Engineer: The target is a bacterial DUF1722 domain-containing protein: MKERGKIEKLWREEKYRVLFHDQNAYHSIRTLLKSPTTLGEVKEHITHALTITPTKGSVINAFEHMWGYFKKQCTQYEKQHSRELKALYIENQIDYFELLSFLKNLADKYAVEYLQQSTILNITK

The starting nanobody, numbered sequentially along its chain, is: EVQLVESGGGLVQPGGSLRLSCAASGFTFGSFVVAWYRQAPGKGRELVAGILTSGSATYADSVKGRFTISRDNAKNTLYLQMNSLRPEDTAVYYCAAVESVSPGLRIKYHWGQGTLVTVSS

Co-folded model of the target and the binder:
């Protein structure tokens, strides 16, 4: 696989993890990718993004982006459960691992390969 | 063996300045993303500032314009210049070296022991 292909594969796998941590870092890396770059440079920028402490806002923003993959397939129960989990997270009744576990279960249930390959849904184990 | 040793903490009045240093050994300092974190009493550890090997820096919103991160790769040292200090900046400040390891871009942190900064009248 040529270096640009490795860069694009890396970004597909890590972009929701970066977004989970920080939206500004997400956009900065997208800008970096519009020009010639190296795998090492992209890895360094992603590594730095992952050092930024997630906020409730960045977690919810990443959750909503990934939830979008299920909107046409999900049951009404799953749609209501998505809203309930988000509300509980906002109220500090659950941590973000509950949100990620829900998305992972749906990605596996509906065989959404793009999300199954996203590292944010696999970092807990 | 990776070692990070912070220094420069202390007691300072609001509006004052401090310069933190972090001496690094046991790794190729110039090849790492390095950062300052802080932990206030009863709170989680949060990123204050990070700096890439290129020298490009990122800051938490709460410290932008007041703090400056820098690195001297020849001296294997990370710095944090803290100006216009406020009581809410009171915390233990930690130096961190951050690497990604294959496969899957796993993040590995190396932490210092911390240096206490107290901002109080």
């Amino acid at each position: 696989m040529k270096e640009r292909g490795k860069i694009e594969k890396l970004w597909r796998e890590e972009k929701y993890r970066v977004l989970f941590h920080d939206q500004n870092a997400y956009h900065s890396i997208r800008t970096l990718l519009k020009s010639p770059t190296t795998l090492g440079e992209v890895k360094e920028h992603i590594t730095h993004a992952l050092t930024i402490t997630p906020t409730k806002g960045s977690v919810i923003n990443a959750f909503e982006h990934m939830w979008g993959y299920f909107k046409k397939q999900c049951t009404q129960y799953e749609k209501q459960h998505s809203r309930e989990l988000k509300a509980l997270y906002i109220e500090n009744q659950i941590d973000y691992f509950e949100l990620l576990s829900f998305l992972k279960n749906l990605a596996d249930k509906y065989a959404v390969e793009y999300l199954q390959q996203s590292t944010i849904l696999n970092i807990t184990k | 063996e990776v070692q990070l040793v912070e220094s420069g903490g202390g007691l300072v009045q609001p509006g004052g300045s401090l310069r933190l240093s972090c001496a690094a050994s046991g790794f190729t300092f110039g090849s790492f993303v390095v950062a300052w974190y802080r932990q206030a009493p009863g709170k989680g550890r949060e990123l204050v500032a990070g700096i890439l090997t290129s020298g490009s820096a990122t800051y938490a919103d709460s410290v932008k314009g007041r703090f400056t991160i820098s690195r001297d790769n020849a001296k294997n040292t990370l710095y944090l210049q803290m100006n216009s200090l406020r009581p809410e900046d009171t915390a233990v400040y930690y130096c961190a070296a951050v690497e990604s390891v294959s496969p899957g871009l796993r993040i590995k942190y190396h932490w210092g022991q911390g240096t206490l900064v107290t901002v109080s009248s």

Analyst: Every structure and effect on binding here is a computed prediction, not a measurement.

Engineer: What does mutating the binder's tyrosine 109 to isoleucine, in CDR3, do?

Analyst: It ties with the starting design in silico, so the start remains the current lead. Tyr109 rests against the target's Thr51, whereas isoleucine finds no steady contact, and the binder's Ser100 stops packing against target Thr47. Neither contact appears essential here.

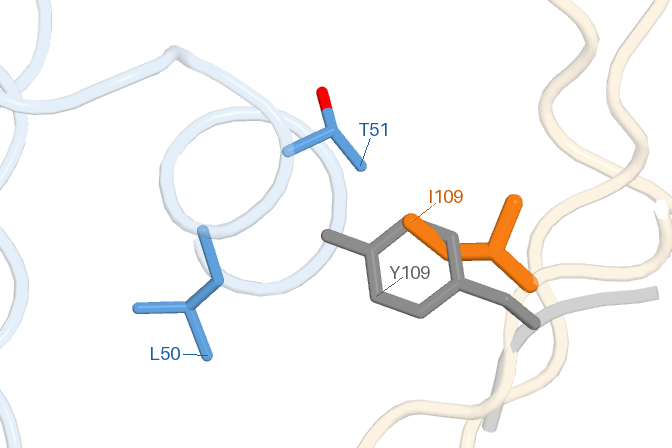
Tyrosine 109 to isoleucine, with the old side chain in gray, the new one in orange and target Leu50 and Thr51 in blue. Only one of the repeated predictions is pictured each time, with dashes for its possible hydrogen bonds; the discussion ignores those that don't recur across predictions.

Engineer: And glycine 104 to arginine, in the same loop?

Analyst: The prediction hardly moves, and glycine stays. Gly104 only grazes the target's Glu14 and Arg17. Arginine does likewise and brushes target Thr119, but its positive charge finds no firm partner.

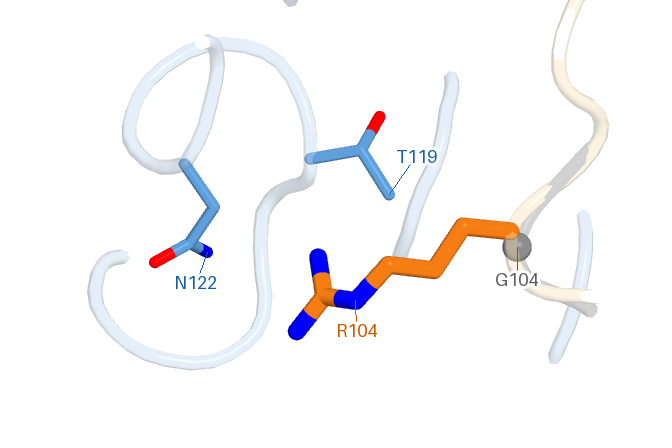
Glycine 104 to arginine, with target Thr119 and Asn122.

Engineer: What about valine 98 to threonine, also in CDR3?

Analyst: This variant underperforms badly in silico and is dropped. Val98 sits against the target's Thr51, and with threonine the binder cannot be placed reliably. The two side chains are similar in shape, with a hydroxyl replacing a methyl, which suggests this spot needs a nonpolar surface.

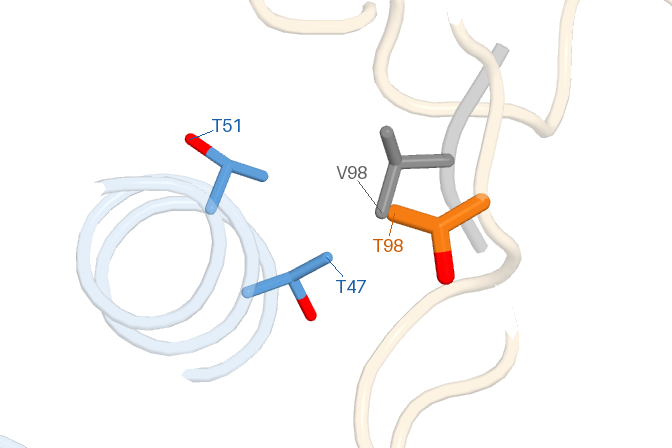
Valine 98 to threonine, with target Thr47 and Thr51.

Engineer: How do glycine 50 to glutamate and threonine 53 to asparagine fare together in CDR2?

Analyst: The pair underperforms the current lead in silico, so neither is kept. Gly50 lightly touches the target's His48, while Thr53 packs against target Glu44 and hydrogen-bonds to it through both backbone and side chain. The variant's binding position is uncertain. Glutamate might crowd the histidine, or asparagine might fit poorly, but their effects cannot be separated.

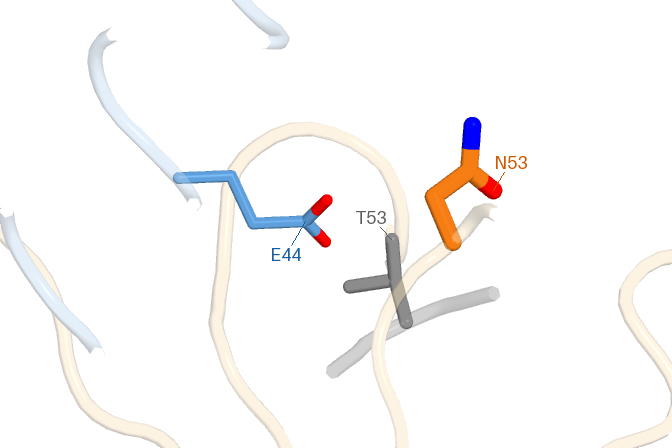
Threonine 53 to asparagine, with target Glu44.

Engineer: Suppose we change tyrosine 109 to phenylalanine.

Analyst: It comes out about even in silico, and tyrosine stays. The ring still lies against the target's Thr51, so the hydroxyl seems to add little. The binder's Ser100 again loses its packing against target Thr47 without evident cost.

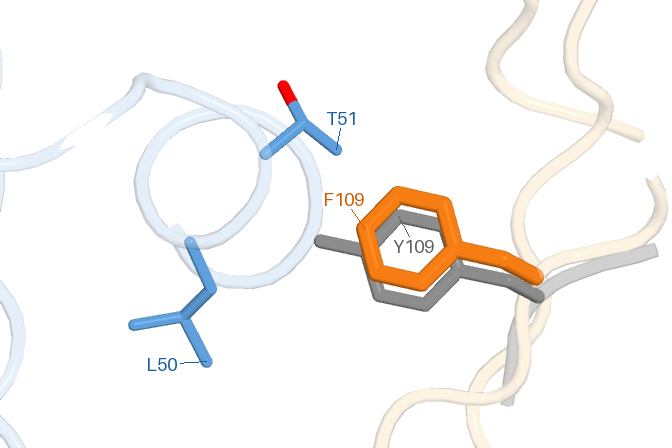
Tyrosine 109 to phenylalanine, with target Leu50 and Thr51.

Engineer: What happens with serine 54 to glycine in CDR2 plus serine 102 to isoleucine in CDR3?

Analyst: In silico, the combination underperforms, and both serines remain. Ser54 has no stable contact with the target, and Ser102 only skims target Lys43, yet the variant has no dependable modelled pose. Those sparse contacts do not explain the loss.

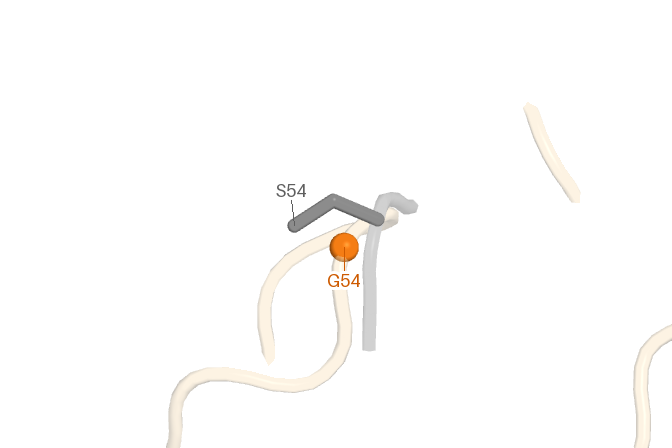
Serine 54 to glycine, with no target residue near enough to be drawn.

Engineer: And threonine 53 to serine with serine 56 to glycine, both in CDR2?

Analyst: This variant outperforms the start in silico and becomes the current lead, carrying both mutations forward. Ser53 keeps both hydrogen bonds to the target's Glu44 but gives up threonine's packing. Gly56 brushes target His48, where serine had no steady contact, and the binder's Ser100 stops packing against target Thr47. Smaller residues may let the loop settle more comfortably, though the contacts show no clear gain and neither mutation can take sole credit.

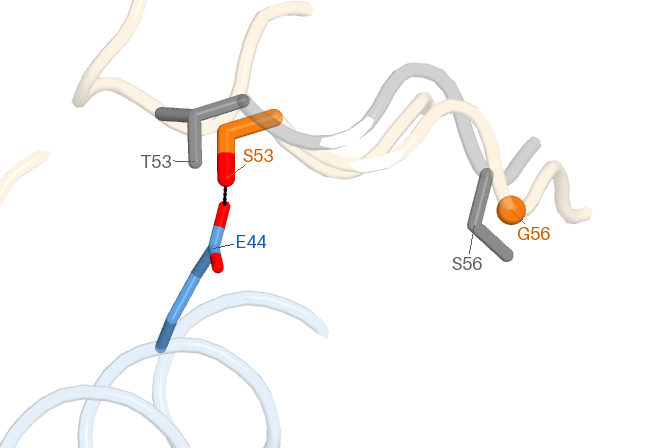
Threonine 53 to serine and serine 56 to glycine, with target Glu44.

Engineer: What does isoleucine 107 to asparagine do in CDR3?

Analyst: It roughly matches the current lead in silico and is not adopted. Isoleucine's packing against the target's Thr47 and Leu50 gives way to a hydrogen bond with the Thr47 backbone. Nearby, binder Pro103 gains contact with target Leu10, and the backbone of binder Gly104 bonds to target Glu14, but binder Leu105 loses its packing against target Glu14, Lys43 and Ile46. The gains and losses plausibly cancel.

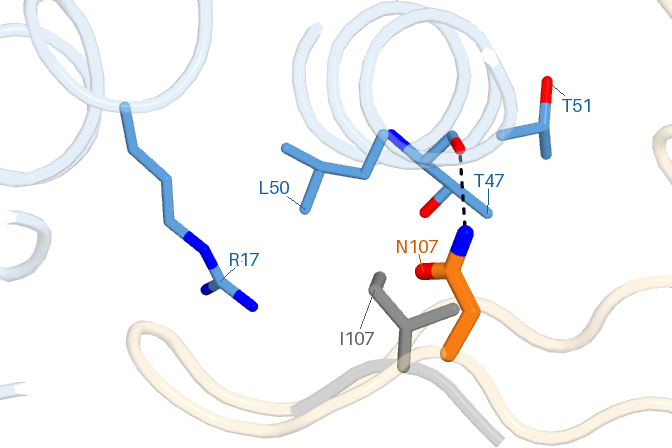
Isoleucine 107 to asparagine, with target Arg17, Thr47, Leu50 and Thr51.

Engineer: How about serine 53 to threonine together with tyrosine 109 to methionine?

Analyst: That underperforms by a wide margin in silico, leaving the current lead unchanged. Thr53 keeps both hydrogen bonds and regains packing against the target's Glu44. Met109 presses on target Thr51, whereas tyrosine in the current lead only grazes that residue and its neighbor Leu50. The added packing does not explain the decline, and neither mutation is isolated.

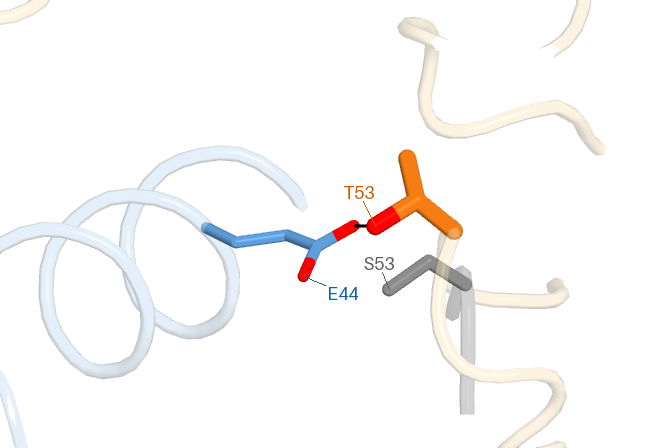
Serine 53 to threonine, with target Glu44.

Engineer: And serine 53 to lysine alone?

Analyst: There is no real difference in silico, so serine stays. Lysine keeps the backbone hydrogen bond to the target's Glu44 but loses the side-chain one, and no salt bridge appears despite the opposite charges. The binder's Val33, in CDR1, picks up contact with target Thr47. Serine's side-chain bond therefore looks replaceable.

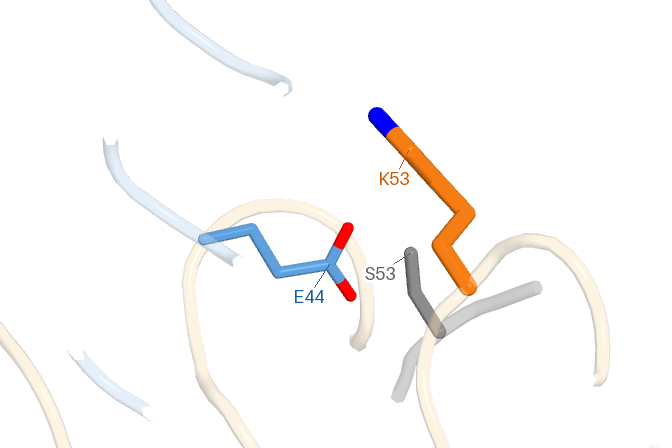
Serine 53 to lysine, with target Glu44.

Engineer: What about serine 53 to isoleucine?

Analyst: Isoleucine severely underperforms in silico and is set aside. Where serine makes its hydrogen bonds to the target's Glu44, this variant yields no trustworthy pose. Size alone is an unlikely cause, since lysine is tolerated. A wholly nonpolar side chain that branches close to the backbone may sit poorly beside the charged glutamate.

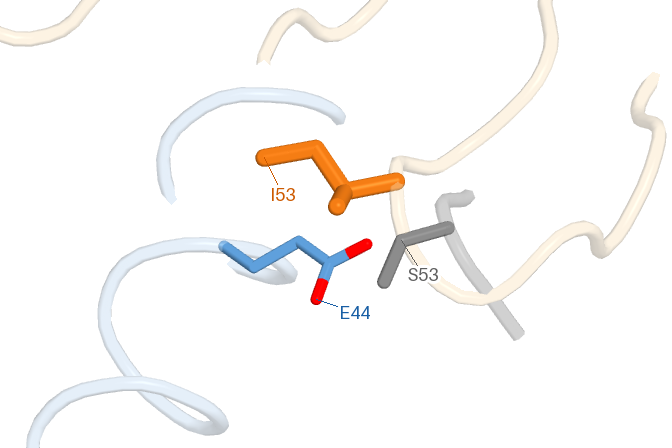
Serine 53 to isoleucine, with target Glu44.

Engineer: How does leucine 105 to phenylalanine fare in CDR3?

Analyst: It outperforms in silico, and Phe105 joins the current lead. Leucine lies against the target's Glu14, Lys43 and Ile46, with a backbone hydrogen bond to target Arg17. Phenylalanine keeps all of that and also reaches target Leu10 and Leu50, while binder Val33 gains contact with target Thr47. The broader ring probably fills this partly hydrophobic patch of helical surface more completely.

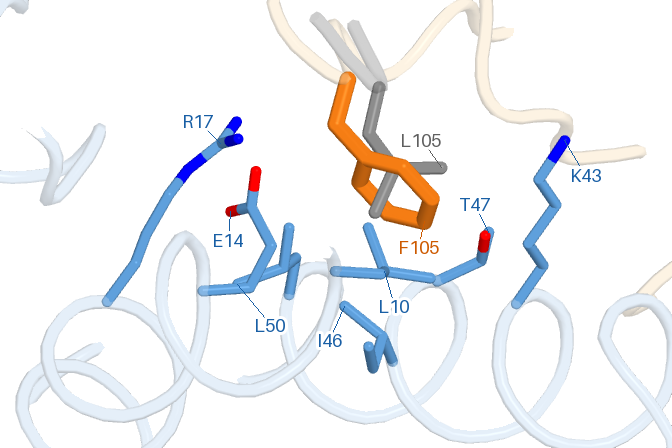
Leucine 105 to phenylalanine, with target Leu10, Glu14, Arg17, Lys43, Ile46, Thr47 and Leu50.

Engineer: And leucine 52 to arginine, in CDR2?

Analyst: Arginine outperforms leucine in silico, making this variant the current lead. It preserves leucine's packing against the target's Glu44, His45 and His48 and adds hydrogen bonds to both histidines. The binder's Thr58 also gains packing against target His48. Arginine likely suits this polar patch because its long stem supplies the packing while its tip donates hydrogen bonds.

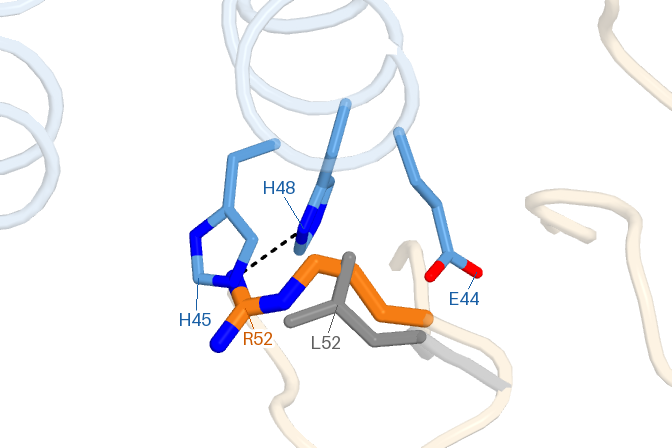
Leucine 52 to arginine, with target Glu44, His45 and His48.

Engineer: What comes of glycine 56 to tyrosine with isoleucine 107 to histidine?

Analyst: Together they underperform in silico, and neither is carried forward. Tyr56 leans on the target's His48, which glycine only brushes, and His107 meets target Thr47 and Leu50 as isoleucine does. However, binder Tyr109, which in the current lead packs against target Thr51, loses that contact. This loss, the bulk at 56 or the polarity at 107 could each contribute.

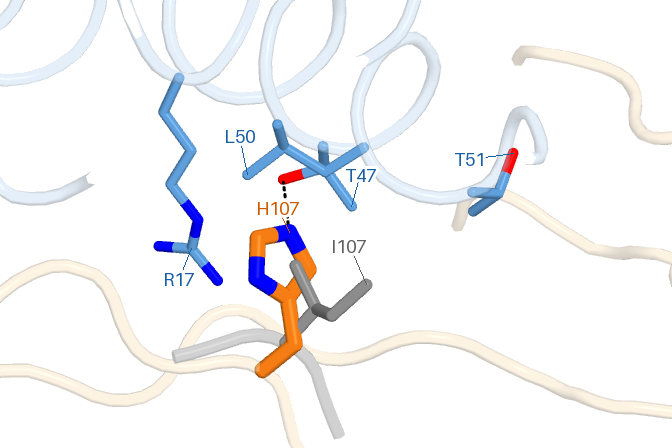
Isoleucine 107 to histidine, with target Arg17, Thr47, Leu50 and Thr51.

Engineer: How about arginine 52 to lysine with phenylalanine 105 to leucine?

Analyst: In silico, this variant underperforms heavily, so the current lead stands. Lys52 still lies along the target's Glu44, His45 and His48 but bonds to neither histidine, despite keeping the positive charge. Leu105 retains the backbone bond to target Arg17 but loses packing against target Glu14 and Leu50. Leucine already trails phenylalanine in the single-mutation comparison, so it probably contributes, while lysine's share is unknown.

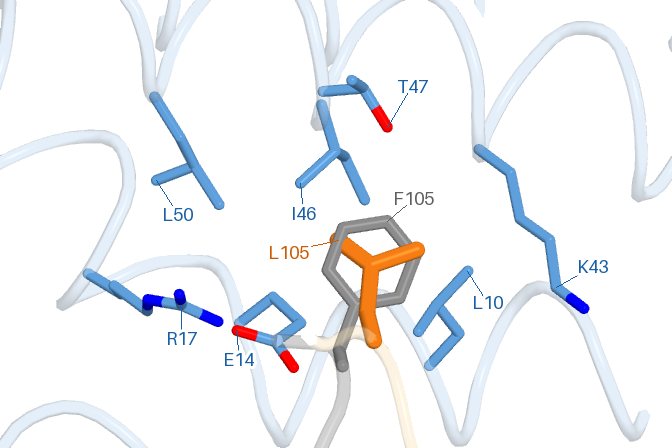
Phenylalanine 105 to leucine, with target Leu10, Glu14, Arg17, Lys43, Ile46, Thr47 and Leu50.

Engineer: And phenylalanine 105 to tryptophan?

Analyst: Tryptophan underperforms in silico, and phenylalanine is retained. The backbone hydrogen bond to the target's Arg17 survives, but the packing against target Leu10, Glu14, Lys43, Ile46 and Leu50 disappears. Binder Tyr109 also loses its packing against target Thr51. The double ring seems too large for the space phenylalanine occupies.

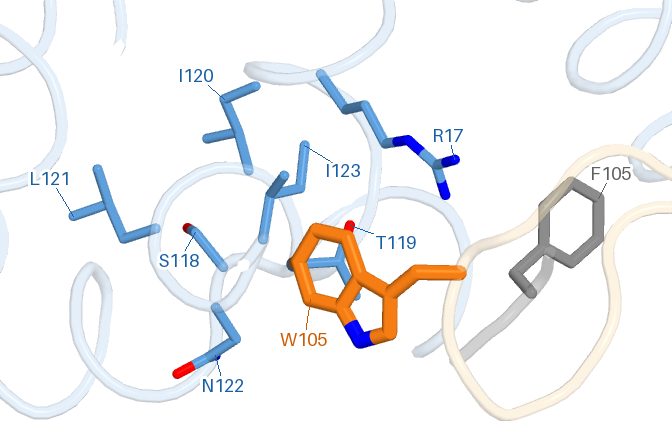
Phenylalanine 105 to tryptophan, with the old binder overlaid on the new pose, alongside target Arg17 and Ser118 through Ile123.

Engineer: Which design ranks highest overall?

Analyst: The one combining leucine 52 to arginine, threonine 53 to serine, serine 56 to glycine and leucine 105 to phenylalanine. It far outperforms the start in silico, and its interface is predicted with confidence. Its sequence is: EVQLVESGGGLVQPGGSLRLSCAASGFTFGSFVVAWYRQAPGKGRELVAGIRSSGGATYADSVKGRFTISRDNAKNTLYLQMNSLRPEDTAVYYCAAVESVSPGFRIKYHWGQGTLVTVSS

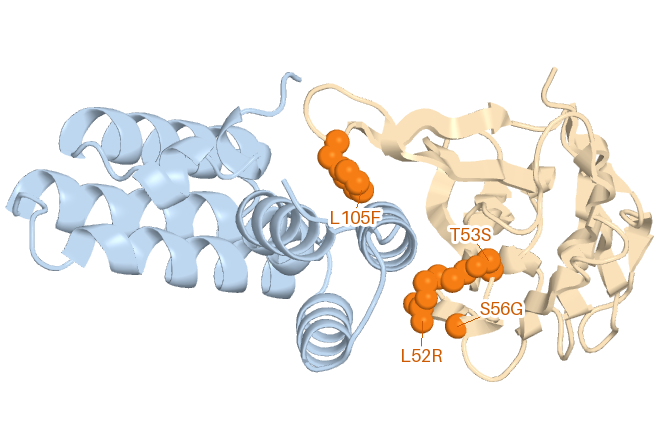
The whole final complex, with the target in pale blue, the binder in pale orange and the side chains that differ from the start as orange spheres.

Engineer: What does this target want from a binder?

Analyst: The predictions favor polar contacts from CDR2 and nonpolar packing from CDR3, mostly along the target's helix from Lys43 to Thr51. In CDR2, that means arginine at 52 to bond with target His45 and His48, and a backbone hydrogen bond from 53 to target Glu44. Serine or lysine serves at 53, alongside glycine at 56.

In CDR3, they favor valine at 98 against target Thr47 and Thr51, and phenylalanine at 105, where leucine covers less surface and tryptophan loses the packing. Binder positions 104, 107 and 109 tolerate the single mutations tried there. The clearest things to avoid are a polar group at 98, a branched hydrophobic side chain at 53 and an oversized ring at 105.